# Shaping a minibinder against an acyl-CoA thioesterase

The binder covered a surface of an alphaproteobacterial acyl-CoA thioesterase where a helix, a strand and neighbouring loops meet. This surface mixes hydrophobic side chains with charged ones and exposed backbone groups.

Target sequence: MDLTATQAQATGQEITLRTIAMPEDTNPAGDIFGGWLLSQMDLAAFARSSEFCGHRTVTAAVREMTFRKPVKVGDTVLIHTSIVKTGRTSMTLQVEAWRRHRQTAPEKVTEGIFIMVAVDDDGQPRPLNLREAAAAESV

Starting minibinder, 88 residues: SREEVIRRLIREQVEAEGLDISEEVEEKLFEALLEAVNSGDVNKAPLPHGFYSKQYSGEIDGKTFYVEAVFLDDENETIILVQVNPIS

Here is the predicted structure of the unmutated complex.
Amino acid sequence: MDLTATQAQATGQEITLRTIAMPEDTNPAGDIFGGWLLSQMDLAAFARSSEFCGHRTVTAAVREMTFRKPVKVGDTVLIHTSIVKTGRTSMTLQVEAWRRHRQTAPEKVTEGIFIMVAVDDDGQPRPLNLREAAAAESV
Amino acid sequence: SREEVIRRLIREQVEAEGLDISEEVEEKLFEALLEAVNSGDVNKAPLPHGFYSKQYSGEIDGKTFYVEAVFLDDENETIILVQVNPIS
């Protein structure tokens, strides 16, 4: 496998989190809290970005989102992530939230853009150093 | 502005869910949510990983609604989403 194919695999869309919406996550209308779903998307963004760069990451920004469909208690929630852009310290992730009720076809609930930043032990932004890692592998 | 973002997000959420509410009800929901947003720690609910929400539940024109704005807990308190749900 060449380095280009390995990088494409590492950034491509994948299911990063699968969970079940529970009664304790509901709002007074009986729908799942939007904040809960956002938290699942953020956890997936953290998991994907930290695995990609090998360092702890923090959420620096999240673009505004609209929920197109409600999530109900008992739905399976599937979070897909892809890395669509990288900078010196940052990773731009596309994050999609899907719901599946029993055996029905999955439906997209929302999507968002998360800007994740690699940080050092002091919480300061640090370079991703992707070129250095790739060079080491090619030896 | 923050007001413009909240108003837009309410509108988008109403359209996305196909809620059958008038522009007057939409404006009252905006005003109620804006008051909650501006209330300091009142109506603030912490969320995991540096998010928090501000919430309103109440009656508007004979219908009960739940409205939530979710923020990134940073120095700018960036608004991420708004949720609007009628309570039957």

All structures and effects on binding were computed rather than measured. Each trial mutated the parent sequence, meaning the best design so far, and only predicted improvements were carried forward. Residues belong to the binder unless assigned to the target.

## Trial 1: F51N+V70L

F51, on strand 2, lay against target L38, D42 and V62, while V70, on strand 3, met target G35 and L38. If both were mutated, binding was likely to be far poorer.

The variant could not be placed reliably. Asparagine probably gave up hydrophobic packing, although the larger leucine may also have crowded the target helix.

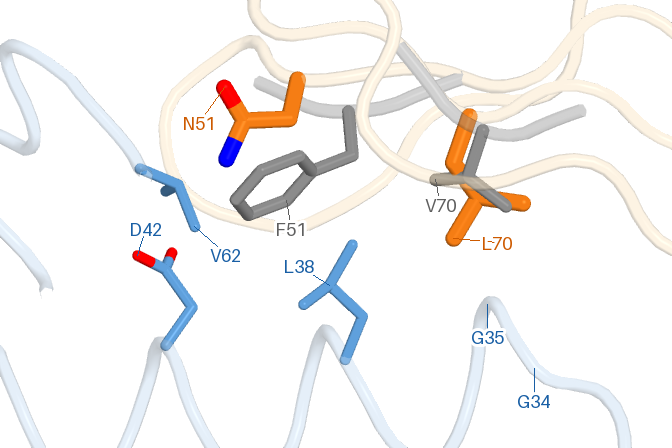
F51N+V70L beside target G35, L38, D42 and V62, with old side chains gray, new ones orange and target residues blue. These views use one predicted model apiece and draw its polar contacts as dashes; the text counts only contacts that most of the models share.

## Trial 2: E12S+H49G

E12, on helix 1, hydrogen-bonded to target T66, and the loop residue H49 to target D42. Here E12S+H49G raised predicted binding, and both mutations were kept.

S12 rested against target T66, G49 only grazed target D42, and Q13 stopped packing against target F67. Both hydrogen bonds were apparently dispensable, but the contacts did not explain the gain.

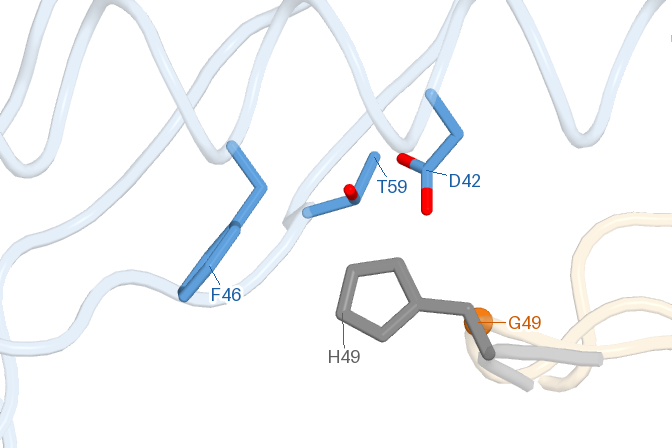
H49G near target D42, F46 and T59.

## Trial 3: F51L+E68K

F51 covered target L38, D42 and V62, and E68, on strand 3, hydrogen-bonded to the backbone of target G34 and G35. What F51L+E68K produced was far weaker predicted binding.

No dependable complex emerged. Glutamate can accept hydrogen bonds from backbone amides at the start of a helix, whereas lysine cannot. That loss, the smaller leucine, or both may have been responsible.

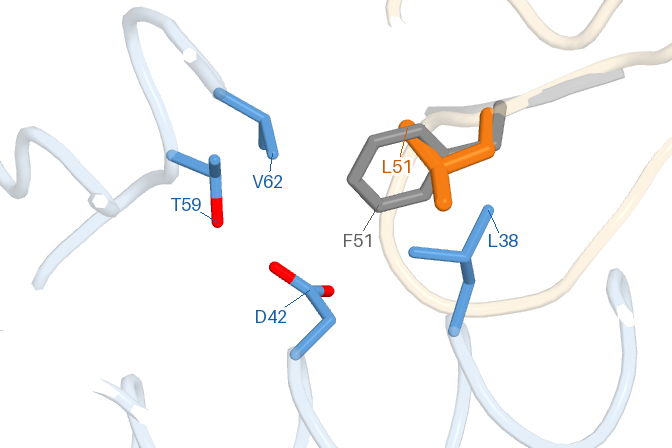
F51L near target L38, D42, T59 and V62.

## Trial 4: E17F

E17, on helix 1, had no lasting contact with the target. In the prediction, the E17F variant seemed to bind more strongly than the parent sequence, which it replaced.

F17 lay along the target loop at F67, R68, K69 and P70. This single mutation earned the credit, probably because its ring buried nonpolar surface that glutamate had left uncovered.

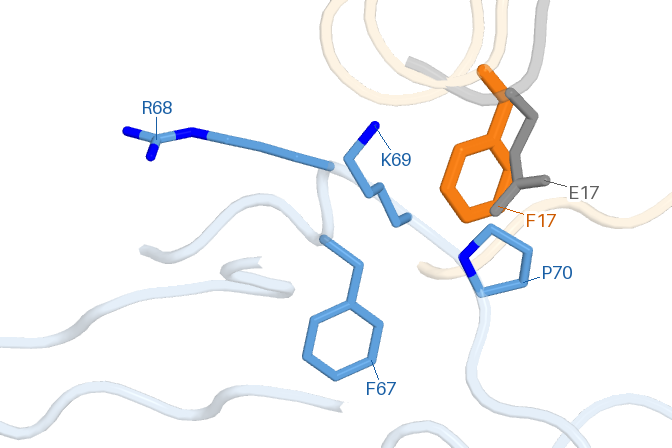
E17F beside target F67, R68, K69 and P70.

## Trial 5: P48T+G49D

P48, on strand 1, touched target S39 and hydrogen-bonded to it through the backbone, while G49 skimmed target D42. The P48T+G49D change hurt predicted binding.

T48 touched target S39 and D42 without that hydrogen bond, and V70 lost target G35. D49 made little contact with target D42, although their like charges may have repelled.

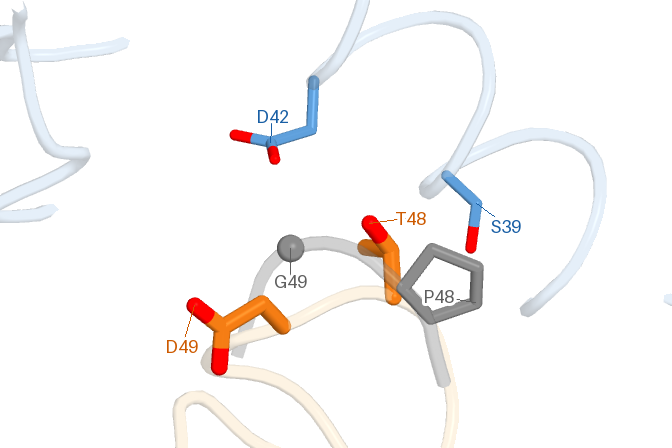
P48T+G49D beside target S39 and D42.

## Trial 6: Q13S+Y66F

Q13, on helix 1, hydrogen-bonded to the backbone of target F67, and Y66, on strand 3, covered target N27, P28 and F33. With Q13S+Y66F adopted, the target was expected to be held more tightly, so both were retained.

S13 made no persistent contact, and F66 kept the tyrosine's partners. V5, L9 and A16 gained target E64, T66 and F67 respectively, while F17 lost target R68 and K69, and L47 lost target G35. Helix 1 may have settled more favorably, though neither mutation was tested alone.

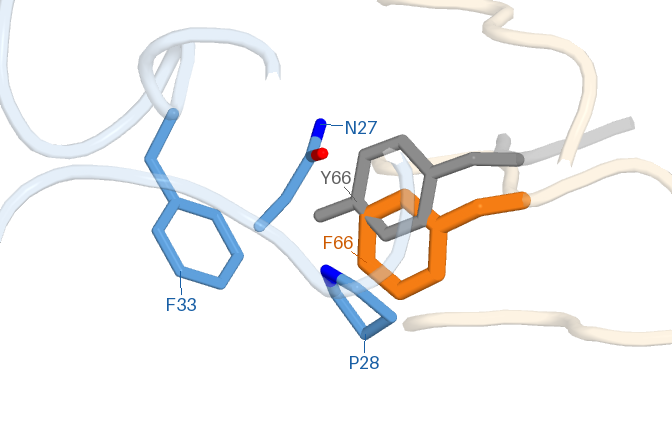
Y66F beside target N27, P28 and F33.

## Trial 7: Q55K+L72F+I80R+P86E

Q55 (strand 2) grazed target F33, and L72 (strand 3) met target A61. On strand 4, I80 contacted target L38, V62 and M65, and P86 brushed target A29. If all four were mutated, binding was predicted to be much poorer.

K55 reached target F33, F72 spread across target T59 to A61, and E86 remained peripheral. R80 kept a backbone hydrogen bond with target M65 and added a bond to the backbone of target V62, but stopped packing against target L38 and M65. A charge in this hydrophobic patch was plausibly costly.

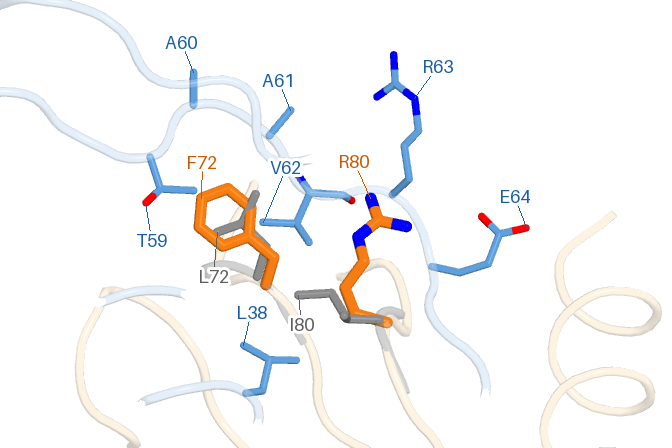
I80R+L72F near target L38 and T59 to E64.

## Trial 8: L81D+Q83D

On strand 4, L81 touched target G34, while Q83 hydrogen-bonded to the backbone of target I32 and G34 and leaned on target F67. Here L81D+Q83D sharply lowered predicted binding.

The binder's placement became uncertain. Burying two neighbouring carboxylates probably carried a heavy cost in lost hydration.

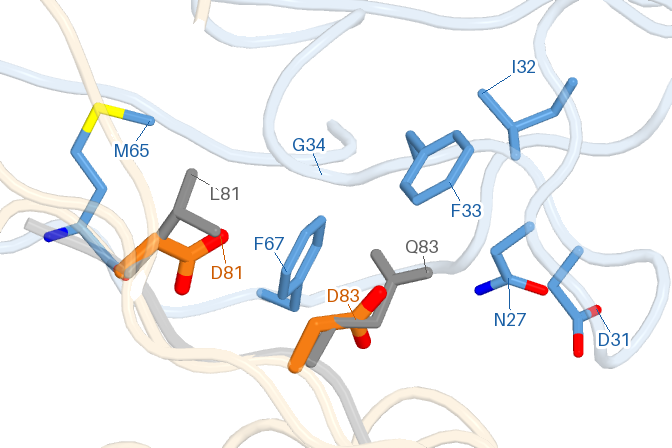
L81D+Q83D, overlaid on the parent's pose, near target I32, G34, M65 and F67.

## Trial 9: I80F+Q83W

I80 sat against target L38, V62 and M65, and Q83 bonded to the backbone of target I32 and G34. What I80F+Q83W produced was weaker modelled binding.

F80 kept the same partners. W83 touched target D31, G34, F67 and P70 but lacked the glutamine's hydrogen bonds. F17 and L47 regained contacts, while V5, L9 and A16 lost some. Added bulk apparently failed to repay these losses.

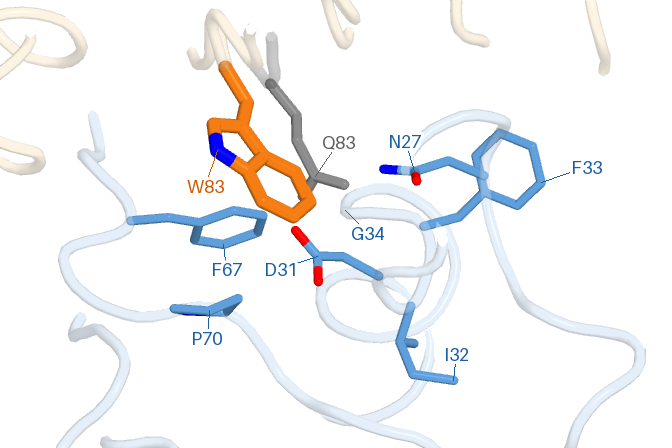
Q83W near target D31, I32, G34, F67 and P70.

## Trial 10: I80V

I80, still against target L38, V62 and M65, was shortened by one carbon. The I80V variant seemed, by computation, to bind about as strongly as the parent sequence, which stayed unchanged.

V80 preserved the packing and the backbone bond to target M65, and L81 gained target L38. Either β-branched side chain appeared to suit this strand position.

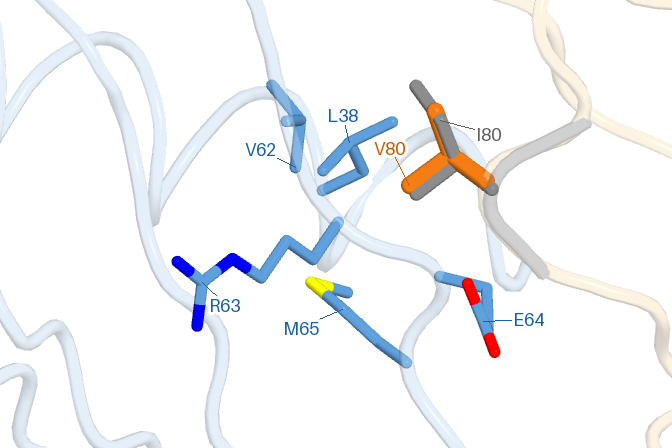
I80V beside target L38, V62 and M65.

## Trial 11: F17L+F66R

F17 contacted target D31, F67 and P70, and F66 covered target N27, P28 and F33. The F17L+F66R change badly hurt predicted binding.

L17 touched only target K69 and P70, and R66 scarcely reached target N27, D31 and F33. V5 and L9 also lost contacts. Removing both rings probably loosened the packing against the two target loops.

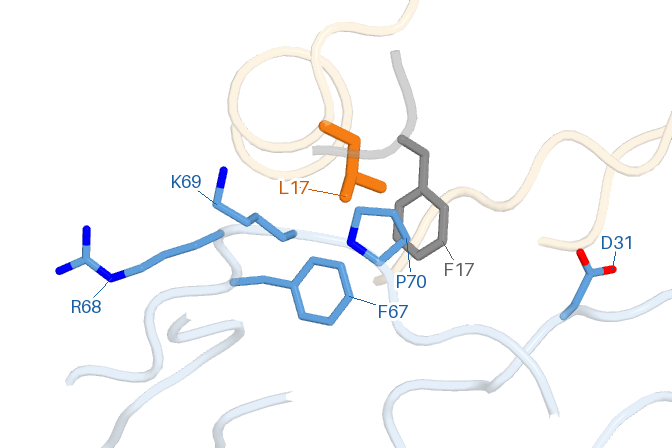
F17L near target D31 and F67 to P70.

## Trial 12: F51M+L72F+L81E+V82E

F51 met target L38, D42 and V62, L72 met target A61, and L81 met target G34, while its neighbour V82 grazed target F67. Were these mutations adopted, the target was expected to be held far more weakly.

No reliable arrangement was found. Two new charges on strand 4 were a plausible cause, but could not be separated from the changes at positions 51 and 72.

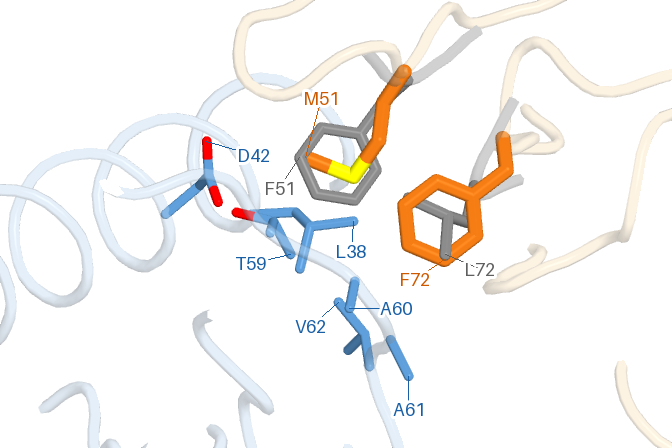
F51M+L72F near target L38, D42 and T59 to V62.

## Trial 13: I80R+Q83G

I80 covered target L38, V62 and M65, and Q83 engaged target I32, G34 and F67. If I80R+Q83G was introduced, far poorer binding was predicted.

The complex was too uncertain to assign contacts. Arginine again seemed ill suited to a hydrophobic site, and glycine had no side chain to supply the glutamine's hydrogen bonds.

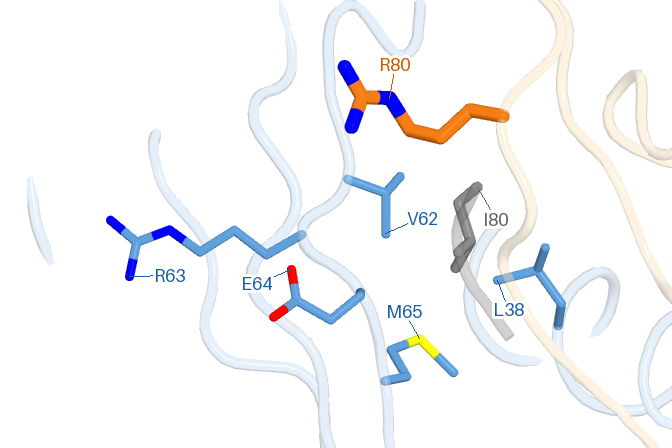
I80R, overlaid on the parent's pose, near target L38, V62 and M65.

## Trial 14: F17L+L72V

F17 rested on target D31, F67 and P70, and L72 on target A61. Here F17L+L72V greatly lowered computed binding.

L17 shifted to target R68 and K69, and V72 had no stable contact. V5, L9 and A16 lost contacts, although L47 and P48 gained some. Both replacements were hydrophobic, which suggested that size and shape also mattered.

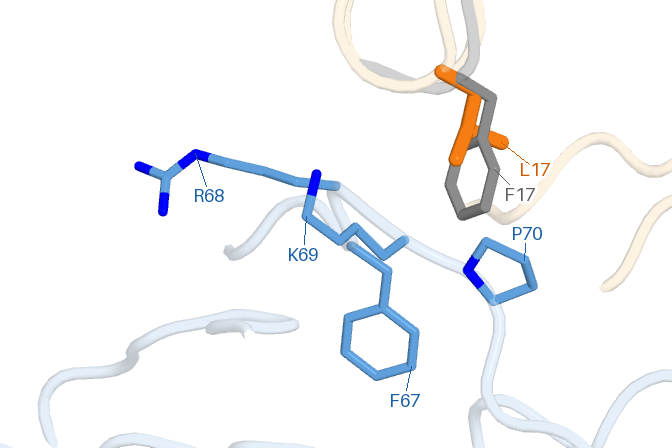
F17L near target F67 to P70, with the parent overlaid on the variant's pose.

## Trial 15: Q55F+D61E+I80V+P86Q

Q55 grazed target F33, the loop residue D61 had no regular partner, I80 covered target L38, V62 and M65, and P86 brushed target A29. What these mutations produced was tighter predicted binding, and all four entered the parent sequence.

F55 now packed against target F33, while the other three positions behaved as before. L47 gained target G35, I87 gained target P28, and E68 lost target F33. With I80V about neutral alone, the new aromatic contact was the likeliest contributor, although it was never isolated.

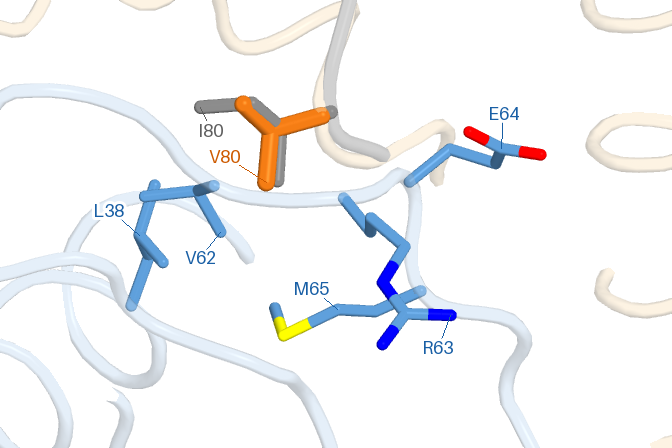
I80V near target L38 and V62 to M65.

## Trial 16: S12E+F66Y+E68R+L81K

S12 touched target T66, and F66 covered target N27, P28 and F33. E68 bonded to the backbone of target G34 and G35, and L81 met target G34, M65 and F67. The variant seemed, as modelled, to bind much less strongly than the parent sequence.

The binder took a different position. E12 formed a salt bridge with target R56, as did K81 with target D42, while R68 met target L43 and Y66 had no firm contact. Since positions 12 and 66 merely reverted, the new positive charges probably drove the displacement.

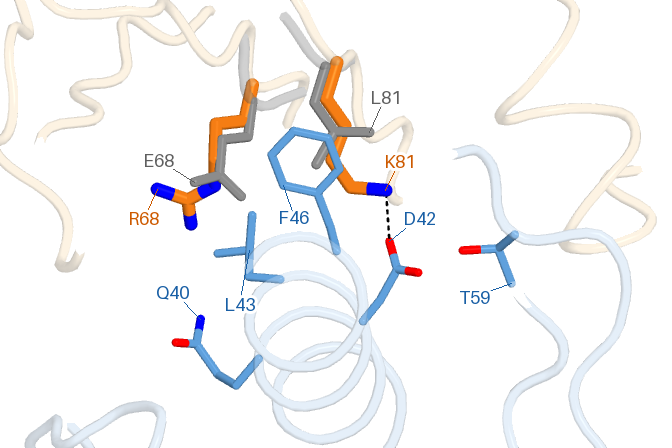
L81K+E68R near target D42, L43 and F46, with the parent overlaid on the variant's pose.

## Trial 17: L9R+V70A+V80A+L81Y

L9, on helix 1, touched target E64 and T66. V70, V80 and L81 together covered target G34, L38, V62, M65 and F67. The combined change severely hurt predicted binding.

The variant had no trustworthy placement. The alanines may have hollowed out the hydrophobic centre, while arginine and tyrosine may have fitted poorly.

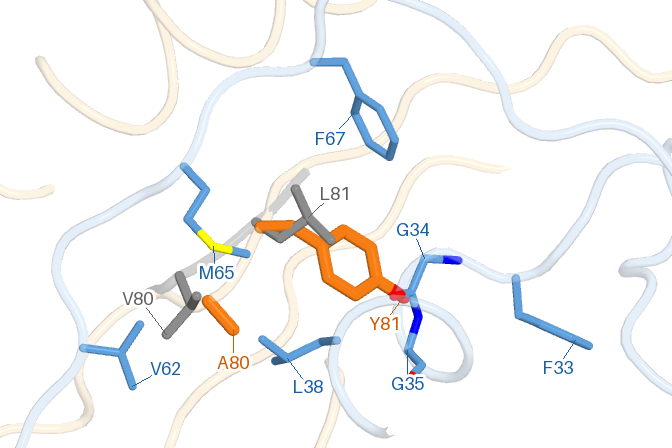
L81Y+V80A, overlaid on the parent's pose, near target G34, L38, V62, M65 and F67.

## Trial 18: L47K+Q83D

L47, on strand 1, lay against target G35, and Q83 engaged target I32, G34 and F67. Had L47K+Q83D been adopted, the predicted hold on the target would have been far weaker.

K47 only skimmed target F33 and G35. D83 kept the bond to target G34 and formed a salt bridge with target R68, but lost target I32 and F67. V5 and L9 also lost contacts. The new ion pair apparently could not compensate.

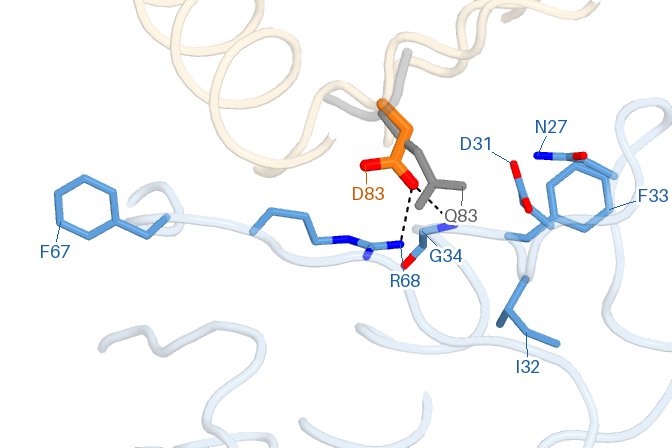
Q83D near target I32, G34, F67 and R68.

## Trial 19: R8Q+F51Y+L81K+N85F

R8, on helix 1, formed a salt bridge with target E64, and N85, on strand 4, hydrogen-bonded to target N27 and D31. F51 and L81 covered the patch around target L38 and M65. If all four were mutated, binding was expected to be far poorer.

No convincing complex resulted. Lost polar pairings, a buried lysine or the added hydroxyl could each have contributed.

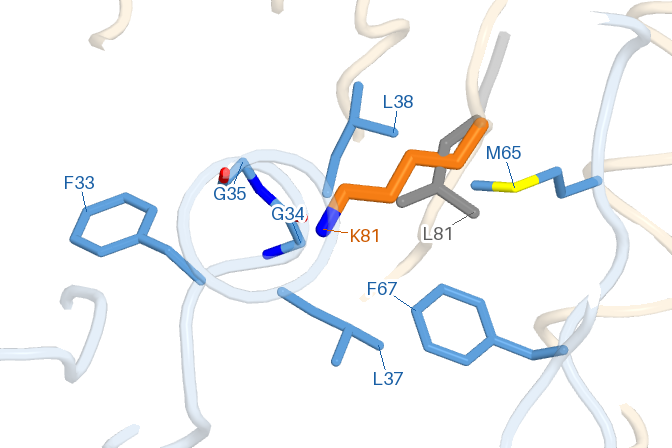
L81K, overlaid on the parent's pose, near target G34, L38, M65 and F67.

## E12S+Q13S+E17F+H49G+Q55F+D61E+Y66F+I80V+P86Q

The best design came from trial 15 and included the mutations kept in trials 2, 4 and 6. Its interface was modelled with confidence, and it was predicted to bind far better than the starting design.

Final sequence: SREEVIRRLIRSSVEAFGLDISEEVEEKLFEALLEAVNSGDVNKAPLPGGFYSKFYSGEIEGKTFFVEAVFLDDENETIVLVQVNQIS

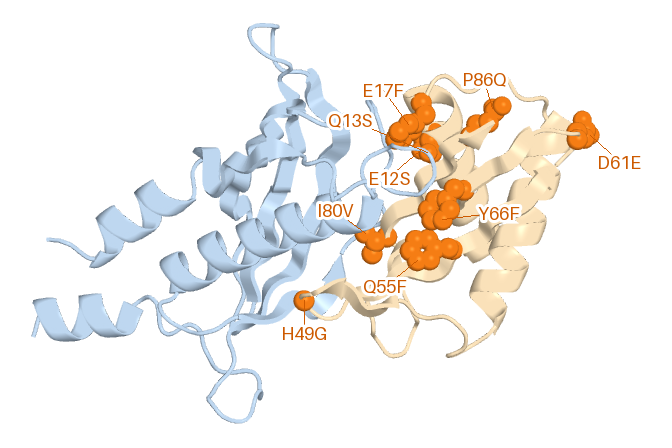
The final complex, with the target pale blue, the binder pale orange and side chains that differ from the start as orange spheres.

## What the predictions favored

The predictions favored a hydrophobic sheet face, with F51, V70, valine or isoleucine at 80, and L81 covering target L38, V62, M65 and F67. The backbone at position 80 paired with target M65, and L72 reached target A61. Around this centre, they favored phenylalanine at 17, against target F67 and P70, and at 55 and 66, against target F33. Of these three, only F17 was shown to help on its own.

The retained polar residues had specific partners: E68 and Q83 met the target backbone between I32 and G35, N85 met target N27 and D31, and R8 met target E64. Small residues sufficed at 12, 13 and 49.

The predictions disfavored variants that put charges at 80 or 81, reversed the charge at 68, or replaced F17, F51 or Q83. Those mutations always came with others, so their individual costs remained uncertain. Overall, the predictions favored preserving the hydrophobic centre and the hydrogen bonds to the target backbone around it, while adding aromatic packing at the rim.